# Side-chain mutations in a minibinder against an archaeal Lsm protein

The site on this archaeal Lsm family RNA-binding protein posed a problem of mixed chemistry. Nonpolar side chains lay among acidic and basic ones, many on loops, so a binder had to cover greasy surface without stranding charges away from water. All structures and outcomes described here were computed predictions, and none was verified by measurement.

Target sequence: MSGVASSSFFRDLTALVGKKVKVNLEGGRAYTGRLKSYETGTLSLCLTDAEDERGNTYSRVFIRGDKIVDFFQLEEGMNLRELYMEISRVFPHGDVEFLEDNNVILVLKKVKVTEKGVEGEGPIARRVKEIYDRFMAEKGAATS

Starting sequence of the 77-residue minibinder: SAPISEEEYERQRKEAHALFMEFNDAAIAFKRGELSKEEFEAAYEELAKRMREVGPGMAQYVIWMDEEYEWYLKQRQ

Initially, on binder helix 1, Arg13 and Lys31 formed salt bridges with target Asp95 and Glu121, respectively, while His17, Phe20 and Asn24 lay along target Lys109, Lys110 and Ile124. On binder helix 3, Tyr61 and Trp64 met target Leu108 and its surroundings, and Glu67, Glu68 and Trp71 gathered around target Pro123.

Each binder mutant was made from, and compared with, the parent sequence, meaning the best design up to that point.

## Tyr72Trp

Tyr72Trp rendered the binder far less sticky toward the target in the prediction. Binder Tyr72, on helix 3, had only grazed target Lys110. The mutant could not be placed reliably, and so marginal a contact did not explain so large a loss.

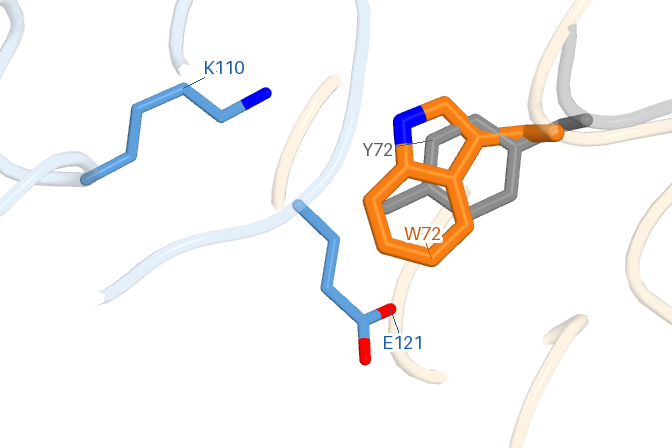
Tyr72Trp is shown near target Lys110 and Glu121, with the old side chain gray, the new one orange and target residues blue. The close-ups each come from a single predicted structure, whose polar contacts are dashed; only those that persist from model to model count as bonds in the text.

## Arg13His + Lys31Tyr

The predicted affinity of Arg13His + Lys31Tyr came out far behind that of the parent sequence. Binder Arg13 and Lys31 had paired with target Asp95 and Glu121, and the mutant had no dependable pose. Losing positive charge opposite these carboxylates was a plausible cause, although the mutations could not be judged separately.

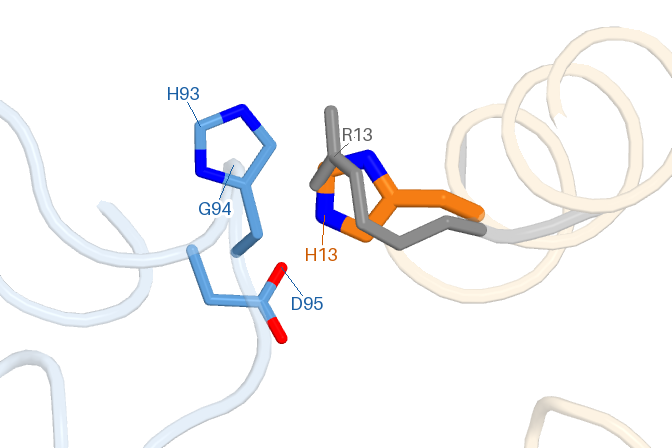
Arg13His is overlaid on the parent pose beside target His93, Gly94 and Asp95.

## Glu68Leu

Glu68Leu made modelled binding much weaker. Binder Glu68 had formed a salt bridge with target Lys110, rested against target Pro123 and Ile124, and hydrogen-bonded to the latter's backbone. Leucine could supply neither polar interaction, which may explain why no convincing complex emerged.

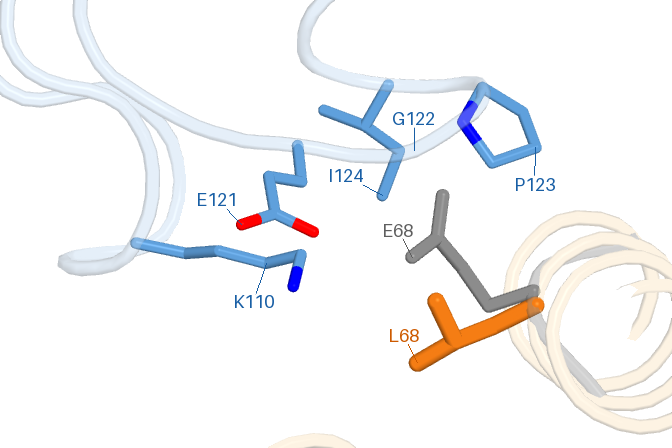
Glu68Leu is overlaid on the parent pose among target Lys110, Pro123 and Ile124.

## Arg13Phe + His17Ser

The Arg13Phe + His17Ser mutant was predicted to lose affinity. Binder Arg13 had touched target Gly94 and Asp95, and binder His17 had leaned on target Lys109. The new arrangement was uncertain, but phenylalanine could not maintain the salt bridge to target Asp95. The serine's own effect was not isolated.

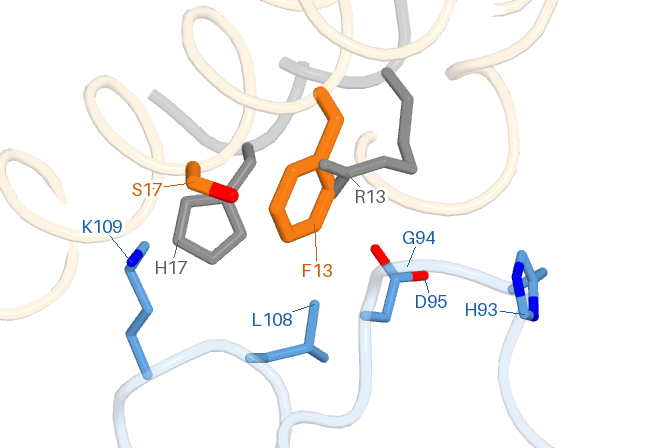
Arg13Phe + His17Ser is shown with target Gly94, Asp95, Leu108 and Lys109.

## Lys31Glu + Glu68Arg

As a result of Lys31Glu + Glu68Arg, computed affinity decreased sharply. Both mutations reversed a charge in a salt bridge, that of binder Lys31 with target Glu121 and that of binder Glu68 with target Lys110. Repulsion between like charges was a reasonable inference, though no trustworthy pose was obtained.

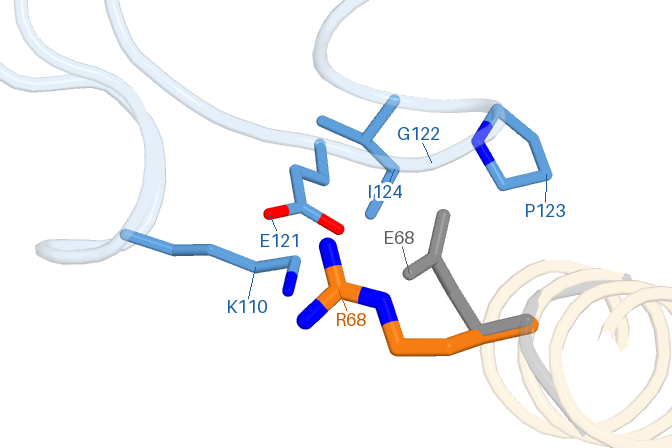
Glu68Arg is overlaid on the parent pose near target Lys110, Glu121 and Ile124.

## Met21Ile + Asn24Leu

With Met21Ile + Asn24Leu, binding was expected to be better, and this mutant became the parent sequence. Binder Met21 had only brushed target Leu108 and Lys109, whereas Ile21 settled against that leucine. Binder Leu24 gave up the asparagine's hydrogen bond to target Lys110 but still lay against it. Together, they probably improved nonpolar coverage of the leucine and the lysine's hydrocarbon stem.

Elsewhere, binder His17 gained a hydrogen bond to target Asp95, and binder Phe20 and Ile28 reached target Leu108 and Lys110, respectively. Binder Arg13 and Tyr61 lost some packing, and binder Glu68 lost its salt bridge to target Lys110.

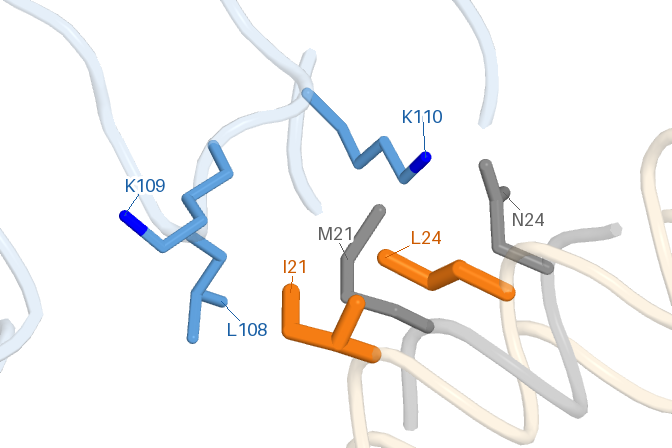
Met21Ile + Asn24Leu is shown with target Leu108, Lys109 and Lys110.

## His17Ser

His17Ser rendered the modelled binder far stickier toward the target and was carried forward. Binder His17 had pressed against target Asp95 and Leu108 while hydrogen-bonding to the aspartate. Serine kept only the hydrogen bond, and binder Ile28 slipped from target Lys110. A gain despite reduced contact suggested that a small hydroxyl served the carboxylate without crowding it.

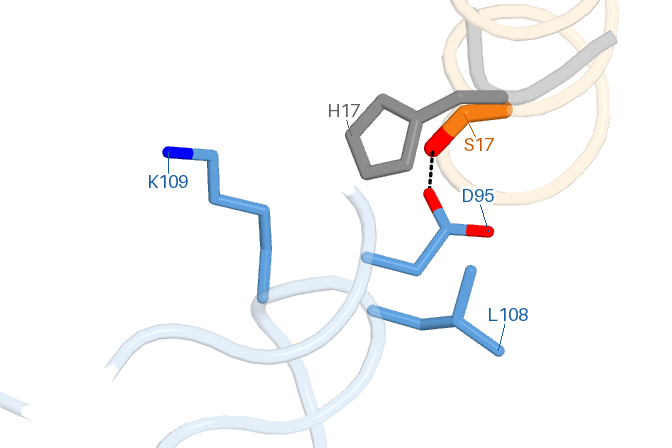
His17Ser is shown with target Asp95, Leu108 and Lys109.

## Glu68Leu in the Ser17 background

Set against the updated parent sequence, Glu68Leu came out far behind in predicted affinity. Binder Glu68 no longer paired with target Lys110, but still lay along target Gly122, Pro123 and Ile124 and bonded to the isoleucine's backbone. The mutant again could not be positioned with confidence, implicating that hydrogen bond more than the former salt bridge.

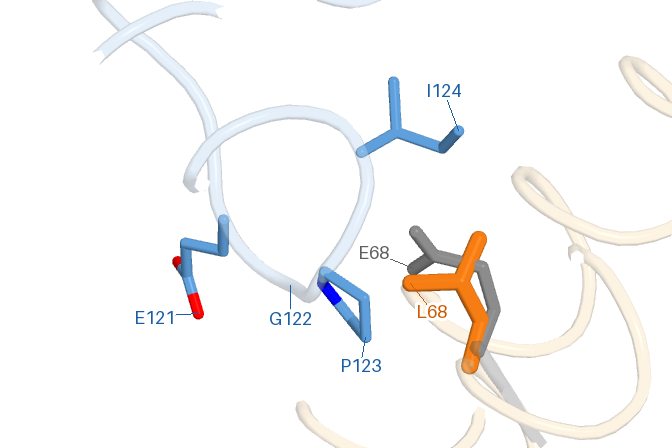
Glu68Leu is overlaid on the parent pose along target Glu121, Gly122, Pro123 and Ile124.

## Arg13Lys

Arg13Lys made predicted binding weaker. Binder Arg13 had rested on target Pro92 and Gly94 and paired with target Asp95, whereas lysine merely skimmed target Pro92 and His93. Positive charge alone appeared insufficient, perhaps because the salt bridge required arginine's reach and flat guanidinium group.

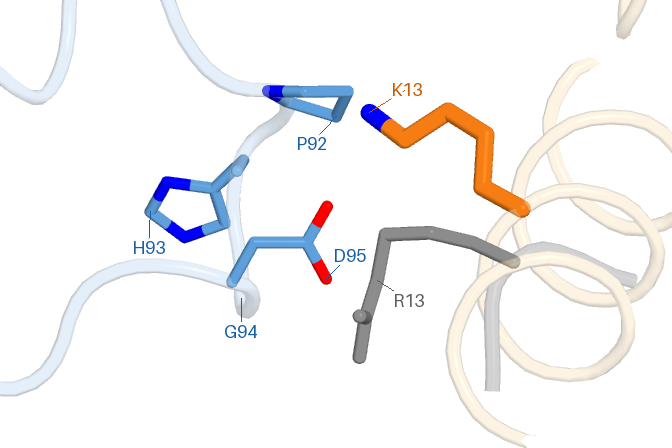
Arg13Lys is shown with target Pro92, His93, Gly94 and Asp95.

## Glu67Gly + Tyr72Lys

The Glu67Gly + Tyr72Lys mutant was computed to lose a great deal of affinity. Binder Glu67 had lain against target Pro123, which glycine scarcely reached. At binder position 72, both tyrosine and lysine only grazed target Glu121. These modest changes hardly explained the loss; glycine may also have destabilized helix 3, but it was not tested alone.

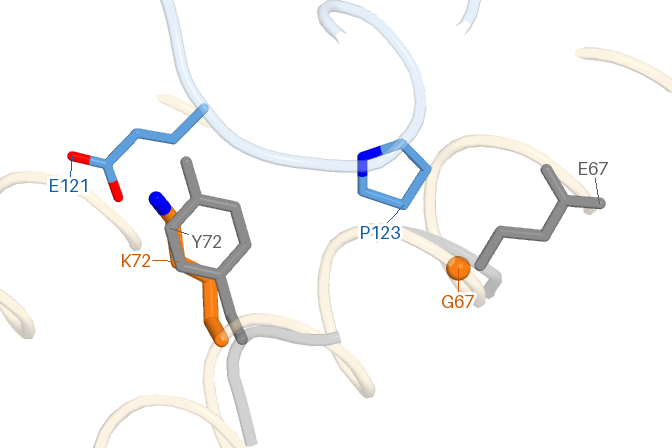
Glu67Gly + Tyr72Lys is shown with target Glu121 and Pro123.

## Phe20Leu + Tyr72Trp

As a result of Phe20Leu + Tyr72Trp, predicted affinity increased, and both mutations entered the parent sequence. Binder Leu20 kept the phenylalanine's contact with target Leu108 but not with target Ile124. Binder Trp72 lay against target Glu121, which tyrosine had hardly reached. Tyr72Trp alone had fared very poorly in the starting design, so its effect seemed to depend on Leu20 or the earlier mutations. Neither change could be credited separately.

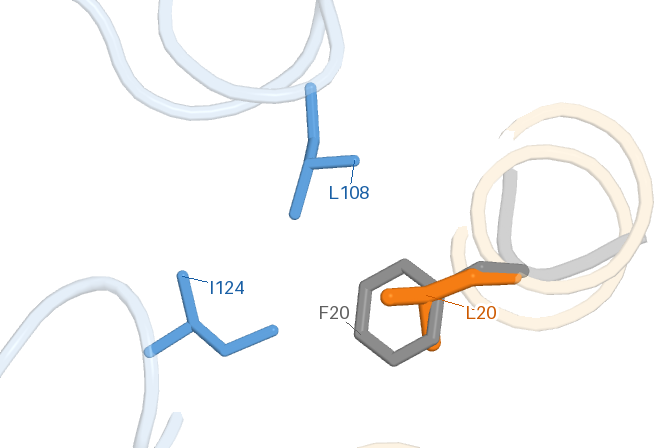
Phe20Leu is shown with target Leu108 and Ile124.

## Ser17His

With the reversion Ser17His, binding was expected to be poorer. Binder His17 retained the hydrogen bond to target Asp95 and regained packing against target Asp95 and Leu108. The larger side chain again fared worse, consistent with limited room at this position.

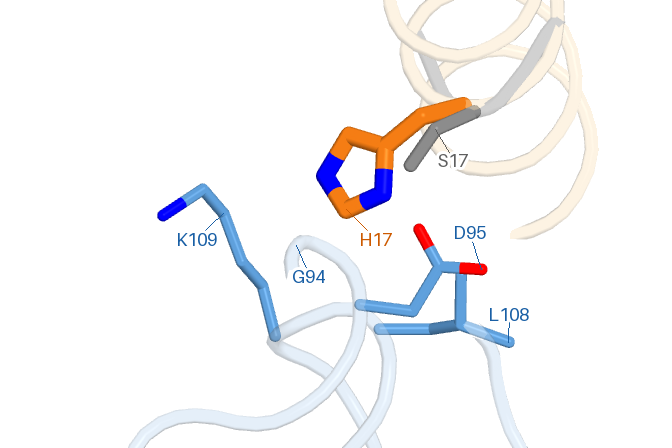
Ser17His is shown with target Gly94, Asp95, Leu108 and Lys109.

## Ile21Met + Leu24Asn

Ile21Met + Leu24Asn left the binder much less sticky toward the target in the model. Binder Met21 kept the isoleucine's contact with target Lys109 but lost target Leu108, while binder Asn24 stayed against target Lys110. A salt bridge from binder Asp25 to that lysine disappeared, as did packing of binder Lys31 on target Glu121. Added contacts from binder Arg13 and Trp64 evidently did not compensate, supporting the value of the branched nonpolar pair.

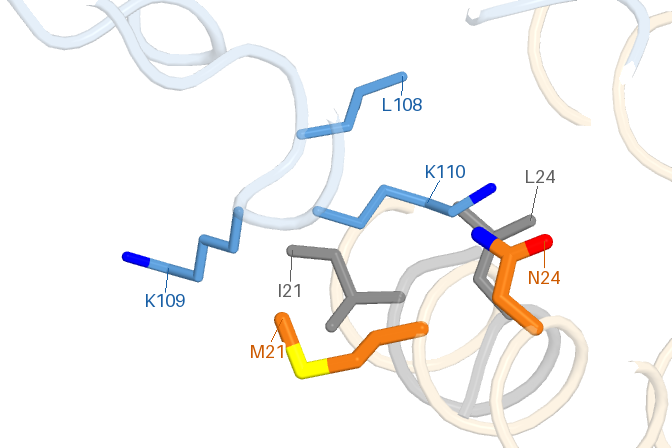
Ile21Met + Leu24Asn is shown with target Leu108, Lys109 and Lys110.

## Glu15Ile

The computed affinity of Glu15Ile came out about even with the parent sequence, which was retained. Neither side chain at binder position 15 engaged the target persistently, which probably explained the tolerance.

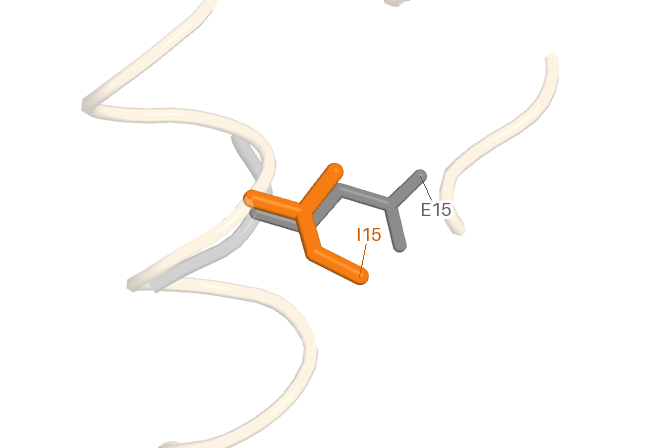
Glu15Ile is shown with no target residue close enough to draw.

## Trp71Asn + Trp72Thr

Trp71Asn + Trp72Thr made modelled binding weaker. Binder Trp71 had covered target Glu121, Gly122 and Pro123; asparagine kept only the proline contact and added a hydrogen bond to target Arg126. Binder Thr72 and Lys31 both lacked the earlier packing against target Glu121. The new polar bond apparently could not replace broad aromatic coverage of this stretch.

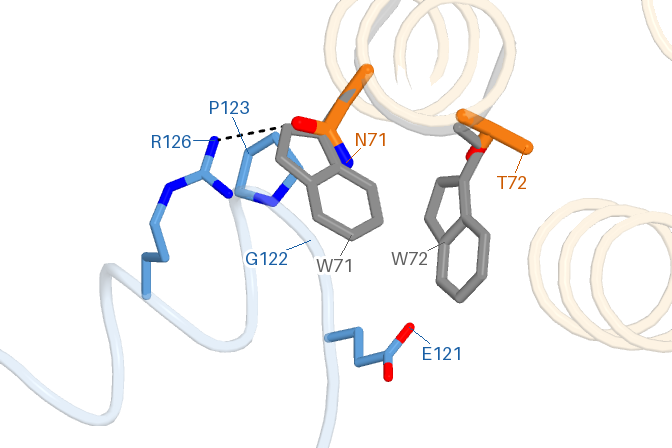
Trp71Asn + Trp72Thr is shown with target Glu121, Gly122, Pro123 and Arg126.

## Arg50Lys

The Arg50Lys mutant was predicted to keep roughly the affinity of the parent sequence and was not adopted. Binder position 50, on helix 2, made no lasting target contact with either residue. A salt bridge appeared between binder Glu67 and target Arg127 without evident benefit.

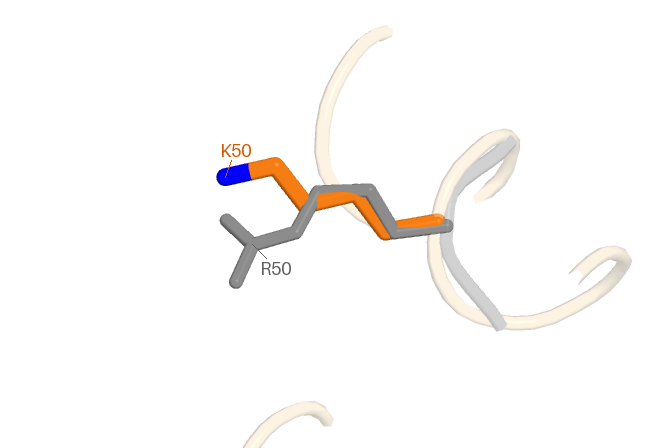
Arg50Lys is shown with no target residue within drawing range.

## Ser17Tyr + Ile28Asp

As a result of Ser17Tyr + Ile28Asp, predicted affinity decreased. Binder Tyr17 spread over target Asp95, Leu108 and Lys109 but lost the serine's hydrogen bond. Binder Asp28 formed a salt bridge with target Lys110, which isoleucine had only brushed. Elsewhere in the binder, Glu67 gained packing and Lys31 lost some. A penalty for bulk at position 17 would fit the histidine results, though Asp28 may also have contributed.

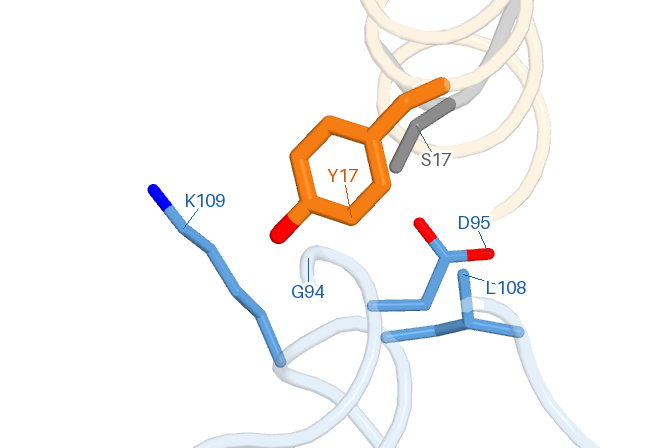
Ser17Tyr is shown with target Gly94, Asp95, Leu108 and Lys109.

## Gln60Met

With Gln60Met, binding was expected to be comparable, and the parent sequence stood. Although binder position 60 belonged to helix 3, neither glutamine nor methionine held a target contact, so its polarity probably mattered little.

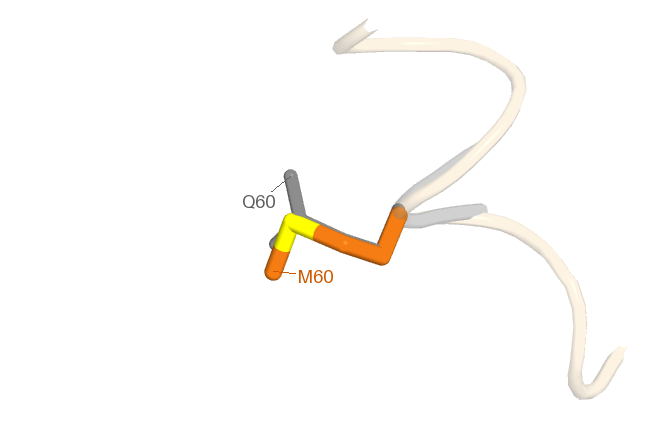
Gln60Met is shown with no target residue near enough to include.

## The resulting design and the preferences of the site

The best design overall carried His17Ser + Phe20Leu + Met21Ile + Asn24Leu + Tyr72Trp. It was predicted to bind far better than the starting design, and its interface was modelled with confidence.

Final sequence: SAPISEEEYERQRKEASALLIEFLDAAIAFKRGELSKEEFEAAYEELAKRMREVGPGMAQYVIWMDEEYEWWLKQRQ

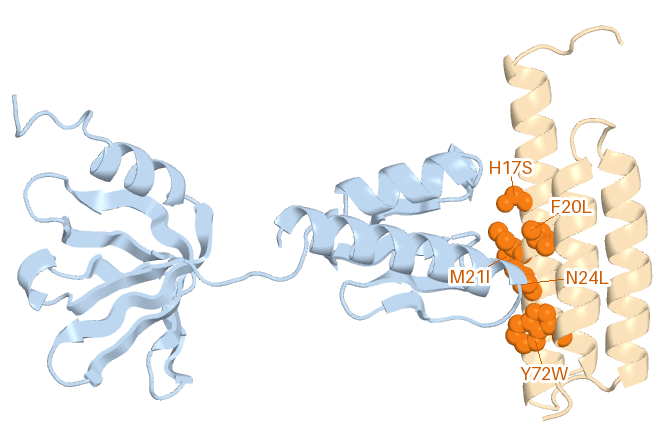
The whole final complex is shown with the target pale blue, the binder pale orange and side chains that differ from the start as orange spheres.

On binder helix 1, the predictions favored arginine at 13 and a small hydrogen-bonding serine at 17, both facing target Asp95. They favored branched nonpolar residues at binder positions 20, 21 and 24 over target Leu108, Lys109 and Lys110, although these were tested only in paired mutations. Binder Asp25 and Lys31 supplied opposite charges for target Lys110 and Glu121.

On binder helix 3, the predictions favored Glu68 as a hydrogen-bond acceptor for the backbone of target Ile124. They also favored broad aromatics at binder positions 71 and 72 along target Glu121 to Pro123, with Trp72 succeeding only alongside other mutations. Binder Tyr61 and Trp64 completed the interface around target Pro92 but were never varied.

The predictions disfavored replacing binder Arg13, even with lysine, removing the carboxylate at 68, or enlarging residue 17. Paired mutations further cautioned against reversing interfacial charges or placing glycine at 67. Mutations away from the contact surface, at binder positions 15, 50 and 60, offered no predicted gain.